Nanobody mutations against a Chryseobacterium glycosyltransferase 2-like protein

The target was a glycosyltransferase 2-like domain-containing protein from Chryseobacterium.

Target sequence: MIKVSILIANYNNGEYFVDCYNSLINQTYYNWEAIIIDDGSTDDSVETIKKIISNDARFKLYENQINEGRGATKRKCVEYAVGEICAYLDPDEALYPEVLEKPVHRYTENVFGACRNGGF

Starting nanobody, numbered sequentially along the chain: EVQLVESGGGLVQTGDSLRLSCAASGSLAGADFVAWFRQAPGKQRELVARVNRDGSTDYADFAKVRFTISRDTAKQTVYLQMSSLRPEDTAVYYCAVLLDHQLYWGQGTQVTVSS

Here is the predicted structure of the unmutated complex.
């Protein structure tokens, strides 16, 4: 069963994260993980994200000590992924419930791609 | 705060097995995971395998069949058993731990697989 890695780079967007979180836990496809890297946020993002994900092992939160930039942070997310398929998700976005289920075997129509040696 | 030291790398032949060890200088209690990463020349570093806090494991697709991660909590040590090694497994292998949302890295151990 293919594992999907959802890659979330956060900078000062923690206040919007709850809808992103809820959209992931409500997916009909269950074999996924979320890699969240906070890029040195200066607001309450880290504390907010920690409260929301709490003890959910599907989420992993990493913190950059300083802001490294969006591109570098997204690249780090890929580095930490174990999934065969990766997809970026902004912390202020949400997925419809069947997004991960429908295209997972074909990599079709979405921003999904191979985590390694490919589109990421 | 935590120091990690890898050992067990070296030059081996295609088809060989190799066991990597990672010793921690501090407690790994409370760590979200302990893991092995690797970086081949000219490539981005990639996660090989991790052992989560609850004891569950996650493997990259290339590692699922041939590699096994394990942890000895009493010794503060993490292992990566690699079998059926191939030239594409040639890389520097890094031990890492996610503790208090910070990723701590070892210095790496070179694994070279010749044909």
């Amino acid at each position: 069963m293919i594992k999907v890695s959802i890659l979330i780079a956060n900078y000062n967007n923690g206040e919007y994260f709850v809808d992103c979180y809820n959209s992931l836990i409500n997916q009909t496809y269950y074999n996924w993980e979320a890699i969240i890297i906070d890029d040195g946020s200066t607001d309450d993002s880290v504390e907010t994200i920690k409260k929301i994900i709490s003890n959910d092992a599907r989420f992993k939160l990493y913190e950059n000590q300083i802001n490294e930039g969006r591109g570098a942070t997204k690249r780090k997310c890929v580095e930490y992924a174990v999934g065969e398929i990766c997809a970026y998700l902004d912390p202020d976005e949400a997925l419809y419930p069947e997004v991960l289920e429908k295209p997972v075997h074909r990599y079709t129509e979405n921003v999904f791609g191979a985590c390694r040696n490919g589109g990421f | 705060e935590v120091q990690l030291v890898e050992s067990g790398g070296g030059l081996v032949q295609t088809g060989d097995s190799l066991r990597l060890s990672c010793a921690a200088s501090g407690s790994l209690a409370g760590a979200d995971f302990v893991a092995w990463f690797r970086q081949a020349p000219g490539k981005q570093r990639e996660l090989v395998a991790r052992v989560n806090r609850d004891g569950s494991t996650d493997y990259a697709d290339f590692a699922k069949v041939r590699f096994t991660i394990s942890r000895d909590t009493a010794k503060q040590t993490v292992y990566l058993q690699m079998s059926s090694l191939r030239p594409e497994d040639t890389a520097v292998y890094y031990c890492a731990v996610l503790l208090d949302h910070q990723l701590y890295w070892g210095q790496g151990t070179q694994v070279t697989v010749s044909s």

Nothing was measured at the bench; all structures and changes in binding were computed.

With binder Asn52 to Glu in CDR2, predicted binding weakened. Asn52 had only grazed target Lys60. Glutamate might have paired with that lysine, but the design could not be placed reliably on the target, which left the loss unexplained. The starting nanobody remained the parent sequence, the best so far and the base for further mutations.

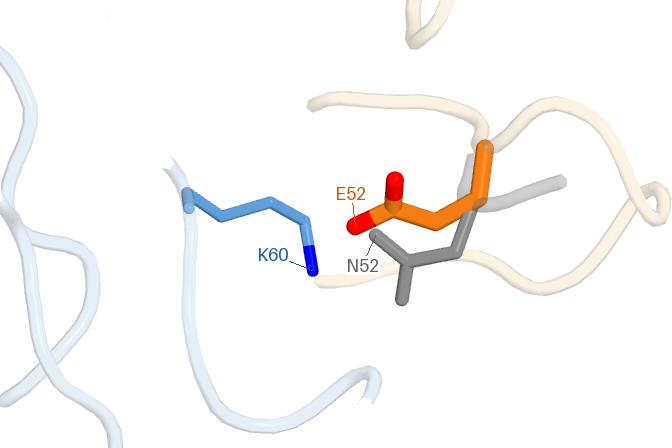
Binder Asn52 to Glu near target Lys60, with the old side chain gray, the new one orange and the target blue. Throughout, dashed lines are the polar contacts of just the one model drawn; the text follows the consensus of the predictions, so the two can differ.

Gln102 to Trp in the binder's CDR3 was predicted to bind far more weakly than the parent sequence. Gln102 had hydrogen-bonded to the backbone of target Glu63, and the mutant had no dependable binding mode. A bulky indole probably fitted poorly where a flexible amide had reached the target's main chain.

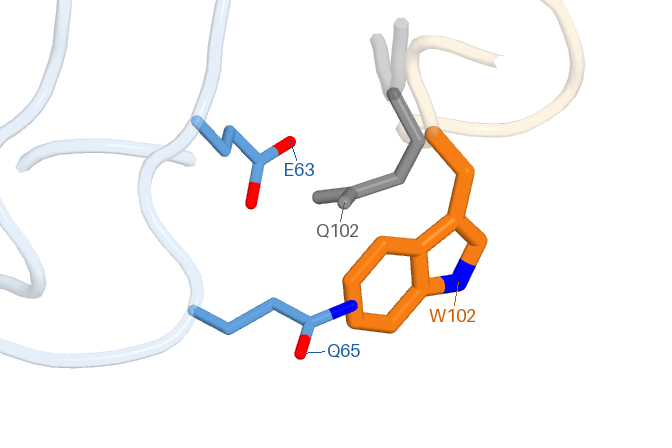
Binder Gln102 to Trp, overlaid on the parent pose, with target Glu63 and Gln65.

The predicted effect of binder His101 to Thr was much stronger binding. His101, also in CDR3, had rested against target Lys50, Leu61 and Glu63 and hydrogen-bonded to the Leu61 backbone. Threonine gave up that bond and the Glu63 packing, but still touched Lys50 and Leu61, kept a main-chain hydrogen bond with Glu63 and added a hydrogen bond to its side chain. Threonine favors extended backbones and carries a hydroxyl, which may have suited this target strand and its carboxylate.

Elsewhere, binder Arg50 gained a hydrogen bond to the target Tyr80 backbone, and binder Asn52 to target Lys60, while binder Phe33 lost its contact with target Tyr62. This design became the parent sequence.

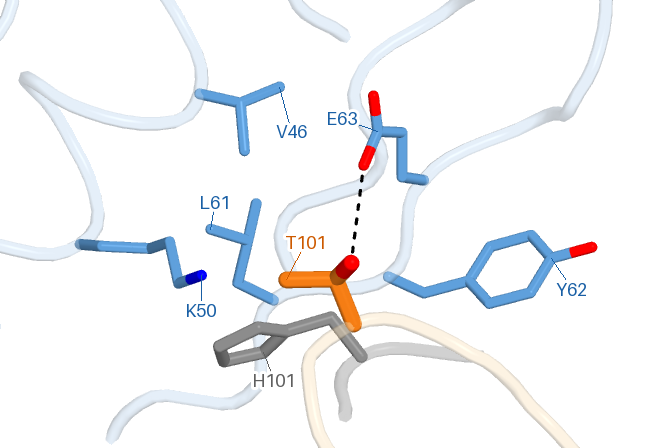
Binder His101 to Thr among target Val46, Lys50, Leu61, Tyr62 and Glu63.

With binder Leu98 to Thr in CDR3, modelled binding weakened sharply. Leucine had lain against target Lys60 and Tyr62, whereas threonine only brushed Leu61 and Tyr62. The hydrogen bond from binder Asn52 to target Lys60 also disappeared. In this background, the shorter, more polar side chain apparently left the strand poorly covered, even though binder Phe33 regained contact with target Tyr62.

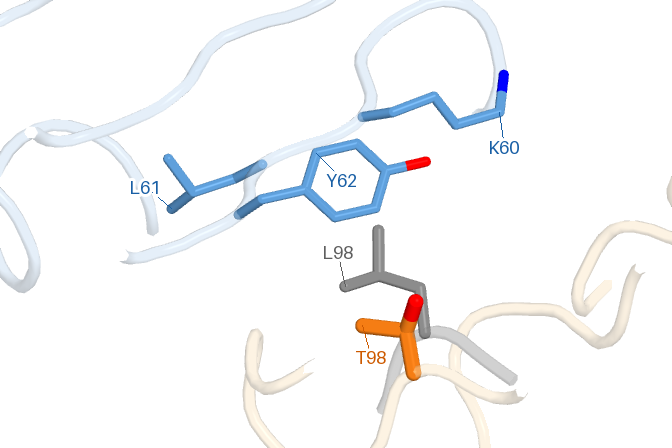
Binder Leu98 to Thr beside target Lys60, Leu61 and Tyr62.

Against the parent sequence, a binder combining Asn52 to Gly, Asp58 to Thr and Leu98 to Phe was computed to be far weaker. The mutations removed the amide bonded to target Lys60 and the CDR2 carboxylate paired with target Lys3, and enlarged the side chain next to target Tyr62. No trustworthy complex emerged, and their effects could not be separated.

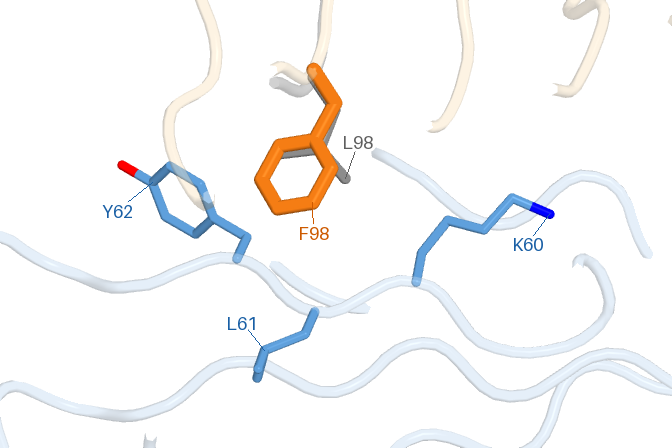
Binder Leu98 to Phe, overlaid on the parent pose, with target Lys60, Leu61 and Tyr62.

The expected effect of binder Arg50 to His, Arg53 to His and Leu98 to Val was much weaker binding. In CDR2, Arg50 had formed a salt bridge with target Glu33, bonded to the Tyr80 backbone and touched Val82, while Arg53 had met target Asn55. Histidine, shorter and mostly neutral, would probably struggle to replace Arg50. However, the design's placement was uncertain, and any of the mutations could have contributed.

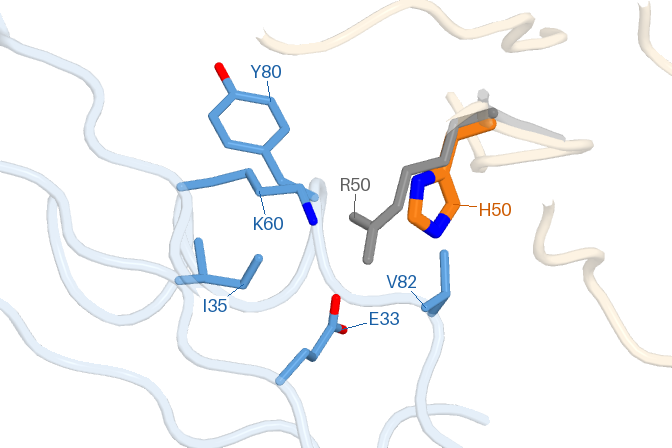
Binder Arg50 to His, overlaid on the parent pose, with target Glu33, Lys60, Tyr80 and Val82.

With binder Asp100 to Tyr in CDR3, predicted binding fell. Aspartate had made no lasting target contact, and tyrosine merely skimmed target Glu63. Farther away, binder Arg50 lost its bond to the target Tyr80 backbone, and binder Arg53 and Asp54 came away from target Asn55 and Ala57. The ring seemed to add too little to offset those CDR2 losses.

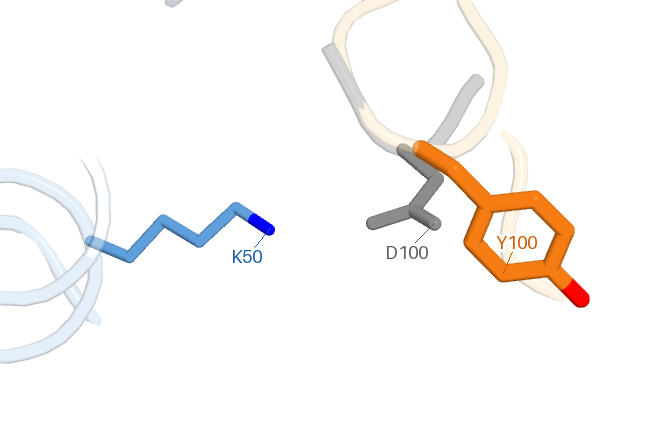
Binder Asp100 to Tyr near target Lys50.

Binder Arg50 to Lys, Leu98 to Phe and Leu103 to Ile together gave far weaker predicted binding than the parent sequence. Leu103, in CDR3, had sat against target Tyr62 and Tyr80. Each mutation preserved charge or hydrophobicity, yet no well-defined complex formed. Shape may therefore have mattered, as may the hydrogen-bonding reach of arginine, though no single cause was isolated.

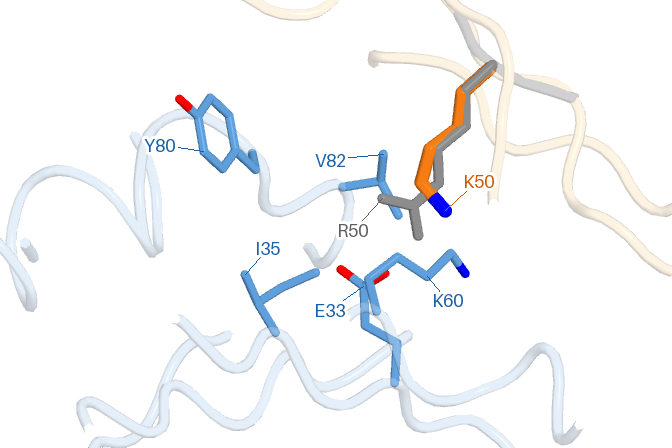
Binder Arg50 to Lys, overlaid on the parent pose, with target Glu33, Lys60, Tyr80 and Val82.

The modelled effect of binder Asp58 to Asn, Leu98 to Gly and Thr101 to Tyr was a large loss of binding. This neutralized the partner of target Lys3, deleted the side chain covering target Lys60 and Tyr62, and put a large ring where threonine had bonded to target Glu63. Each was plausibly harmful, but the structure was too uncertain to tell.

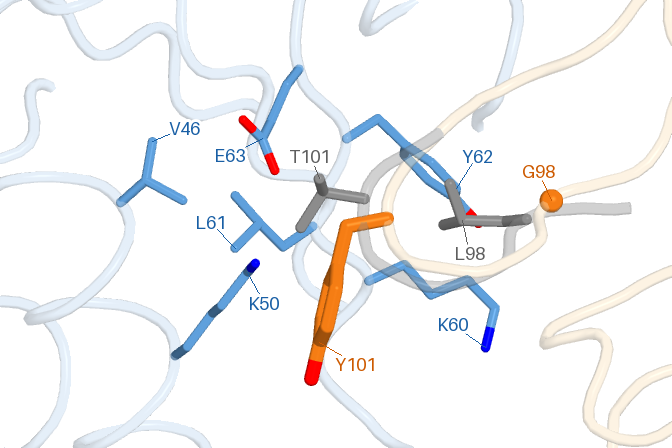
Binder Thr101 to Tyr and Leu98 to Gly, with target Lys50 and Lys60 through Glu63.

With binder Asp58 to Glu, computed binding dropped steeply. Aspartate had paired with target Lys3 and leaned on target Val82. Glutamate kept the salt bridge, but left Val82 and brought its negative charge near target Glu33. Binder Thr101 also lost contact with target Lys50. Lost packing and repulsion may both have contributed; keeping the charge was not enough.

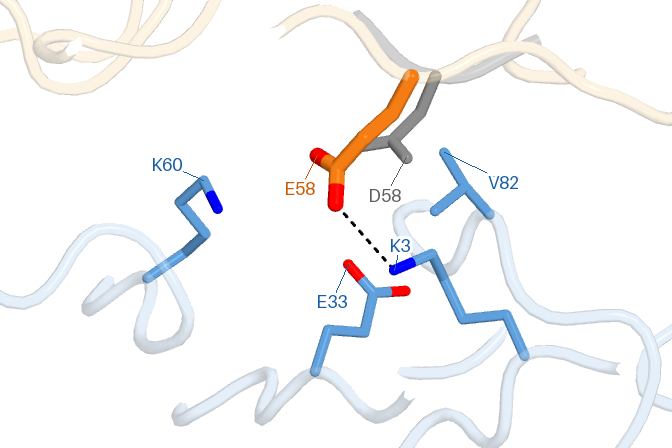
Binder Asp58 to Glu among target Lys3, Glu33, Lys60 and Val82.

Compared with the parent sequence, binder Gln102 to Asn was predicted to be weaker. Glutamine by then made only glancing contact with target Tyr62, Glu63 and Gln65, and asparagine retained just the touch on Gln65. The shorter amide perhaps lacked reach, although such faint contacts explained little.

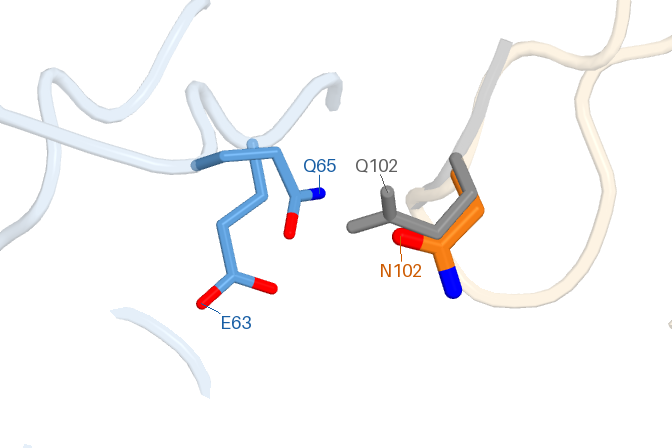
Binder Gln102 to Asn beside target Glu63 and Gln65.

The expected result of binder Thr101 to Arg was much weaker binding. Threonine had fitted against target Lys50 and Leu61 while bonding to Glu63, and the arginine design found no convincing placement. Along with the earlier advantage over histidine, this suggested that the site preferred a compact side chain. A positive charge near target Lys50 may have added to the cost.

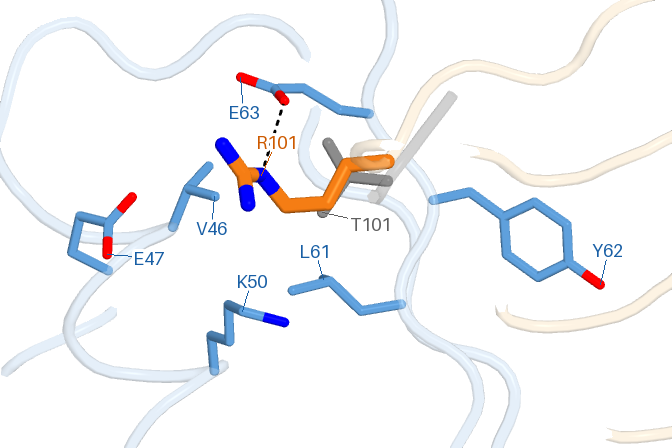
Binder Thr101 to Arg with target Glu47, Lys50, Leu61 and Glu63.

With binder Leu103 to Asn, predicted binding declined. Like leucine, asparagine contacted target Tyr62 and Tyr80, and it added a hydrogen bond to Tyr80. The contacts alone did not explain the decline. Possibly, drawing an amide out of water to lie against aromatic rings cost more than the bond repaid.

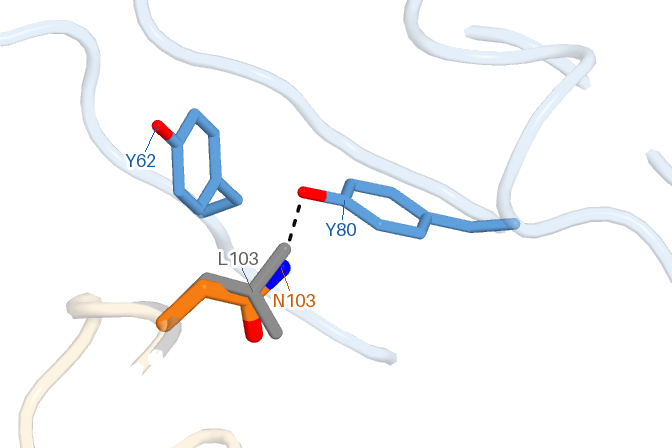
Binder Leu103 to Asn beside target Tyr62 and Tyr80.

Relative to the parent sequence, binder Asp58 to Ser was modelled as far weaker. Serine lacked the charge for the salt bridge to target Lys3 and had less reach toward target Val82, and the binding mode became uncertain. Since glutamate had also fared badly, both the charge and the length of aspartate appeared to matter.

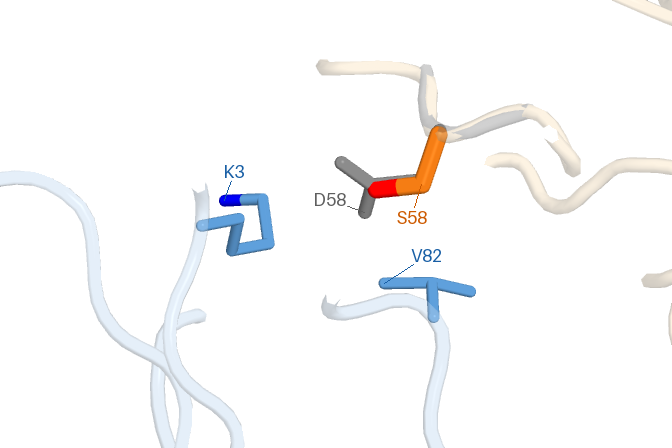
Binder Asp58 to Ser, overlaid on the parent pose, with target Lys3 and Val82.

The predicted effect of binder Leu98 to Ile, Thr101 to Pro and Leu103 to Trp was a steep fall in binding. Proline has neither a backbone NH nor a hydroxyl, so it could have disrupted the bonding to target Glu63. The other mutations reshaped the side chains facing target Lys60, Tyr62 and Tyr80. Without a reliable complex, their shares remained unknown.

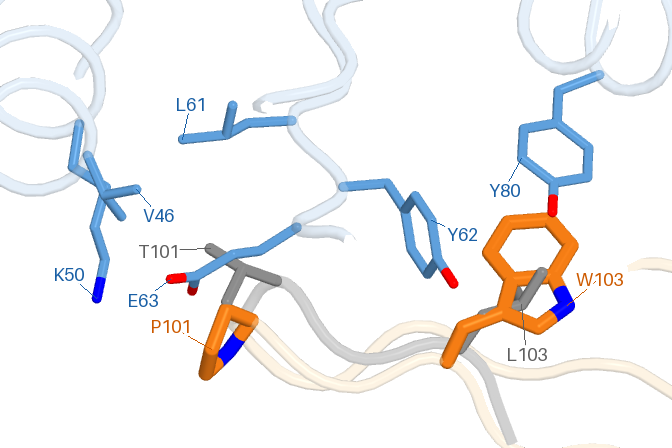
Binder Leu103 to Trp and Thr101 to Pro, overlaid on the parent pose, with target Lys50, Tyr62, Glu63 and Tyr80.

With binder Phe33 to Tyr in CDR1, predicted binding improved. Phenylalanine had touched only target Lys60. Tyrosine kept that contact, settled against target Tyr62 and hydrogen-bonded to it, so the hydroxyl seemed to add an anchor without sacrificing the ring. In the binder framework, Gln44 and Arg45 regained packing with target Glu79, and Gln44 bonded to the target Arg75 backbone, although some CDR2 contacts were lost. This design, carrying Tyr33 and Thr101, became the parent sequence.

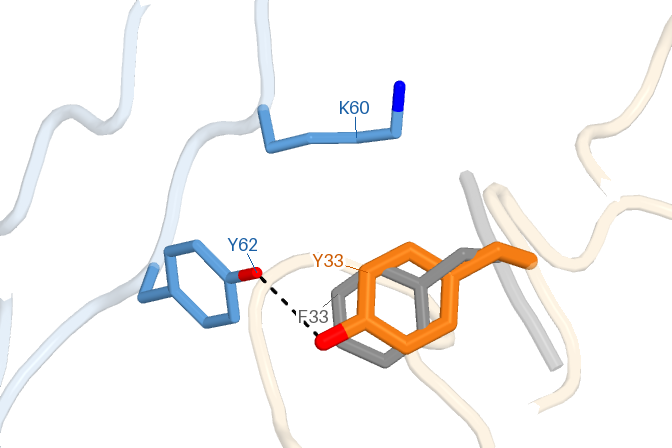
Binder Phe33 to Tyr beside target Lys60 and Tyr62.

Against that parent sequence, a binder combining Tyr59 to Thr, Leu98 to Thr and Leu103 to Ser was computed to be stronger. Position 59, in CDR2, scarcely met target Val82 before or after. Thr98 kept leucine's contact with target Tyr62 but not Lys60, and Ser103 only grazed the target tyrosines that leucine had covered. Meanwhile, binder Tyr33 moved its hydrogen bond from target Tyr62 to the Leu61 backbone, binder Arg50 bonded to target Tyr62, and binder Glu46 gained a salt bridge with target Arg116.

The smaller side chains may have let the interface resettle. Leu98 to Thr alone had been strongly unfavorable, so its effect probably depended on Tyr33 or the accompanying mutations. None could be credited individually, and all were carried into the new parent sequence.

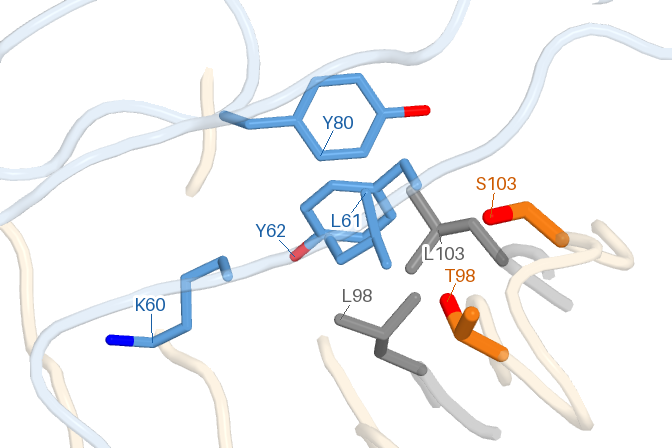
Binder Leu98 to Thr and Leu103 to Ser, with target Lys60, Leu61, Tyr62 and Tyr80.

The expected effect of binder Tyr33 to Trp, Arg50 to Glu and Asn52 to Leu was far weaker binding. The design removed the hydroxyl bonded to the target Leu61 backbone, reversed the charge facing target Glu33, and put a hydrophobic group near target Ala57 and Lys60. Charge repulsion was a plausible cause, but the mutations came together and gave no credible complex.

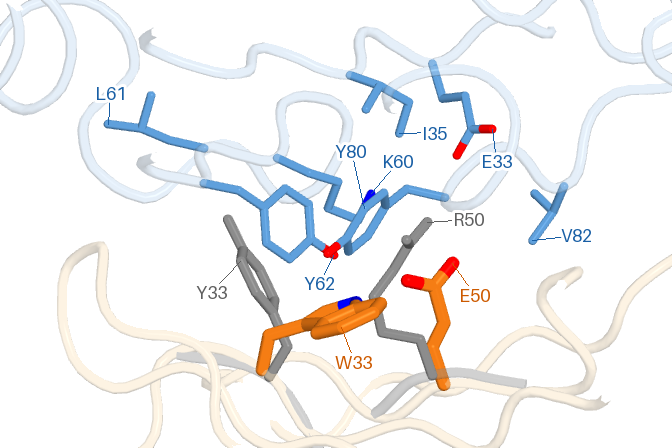
Binder Tyr33 to Trp and Arg50 to Glu, overlaid on the parent pose, with target Glu33, Lys60, Leu61, Tyr62 and Tyr80.

The best design overall carried Phe33 to Tyr, Tyr59 to Thr, Leu98 to Thr, His101 to Thr and Leu103 to Ser. It was predicted to bind far more strongly than the starting nanobody, with a confidently modelled interface.

Final sequence: EVQLVESGGGLVQTGDSLRLSCAASGSLAGADYVAWFRQAPGKQRELVARVNRDGSTDTADFAKVRFTISRDTAKQTVYLQMSSLRPEDTAVYYCAVTLDTQSYWGQGTQVTVSS

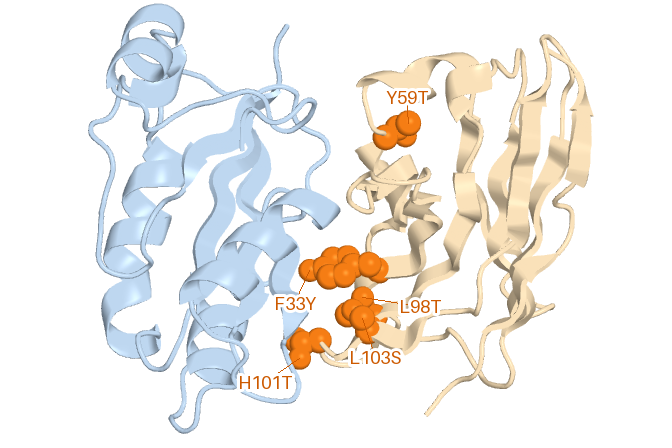
The whole final complex, with the target pale blue, the binder pale orange and the side chains that differ from the start as orange spheres.

The predictions favored a binder that engaged the target strand from Lys60 to Glu63 with well-placed hydrogen bonds. That meant a compact threonine at binder position 101 and a glutamine at 102 for target Glu63, and a tyrosine at 33 over target Lys60 and Tyr62. In CDR2 they favored the short acid Asp58, which ended up against target Val82 and paired with target Lys60. They also supported keeping binder Arg50 opposite target Glu33, although it was never mutated alone. Binder framework residues Phe37, Gln44 through Leu47 and Phe62 carried much of the remaining interface, around target Glu79, Tyr80 and Arg116, but were not varied.

Small polar residues at binder positions 98 and 103 were favored as a set with Tyr33 and Thr59, whereas single polar replacements in the earlier background lost to leucine. The predictions argued against bulky side chains at binder positions 100 to 102, glutamate at 52, and lengthening or neutralizing Asp58.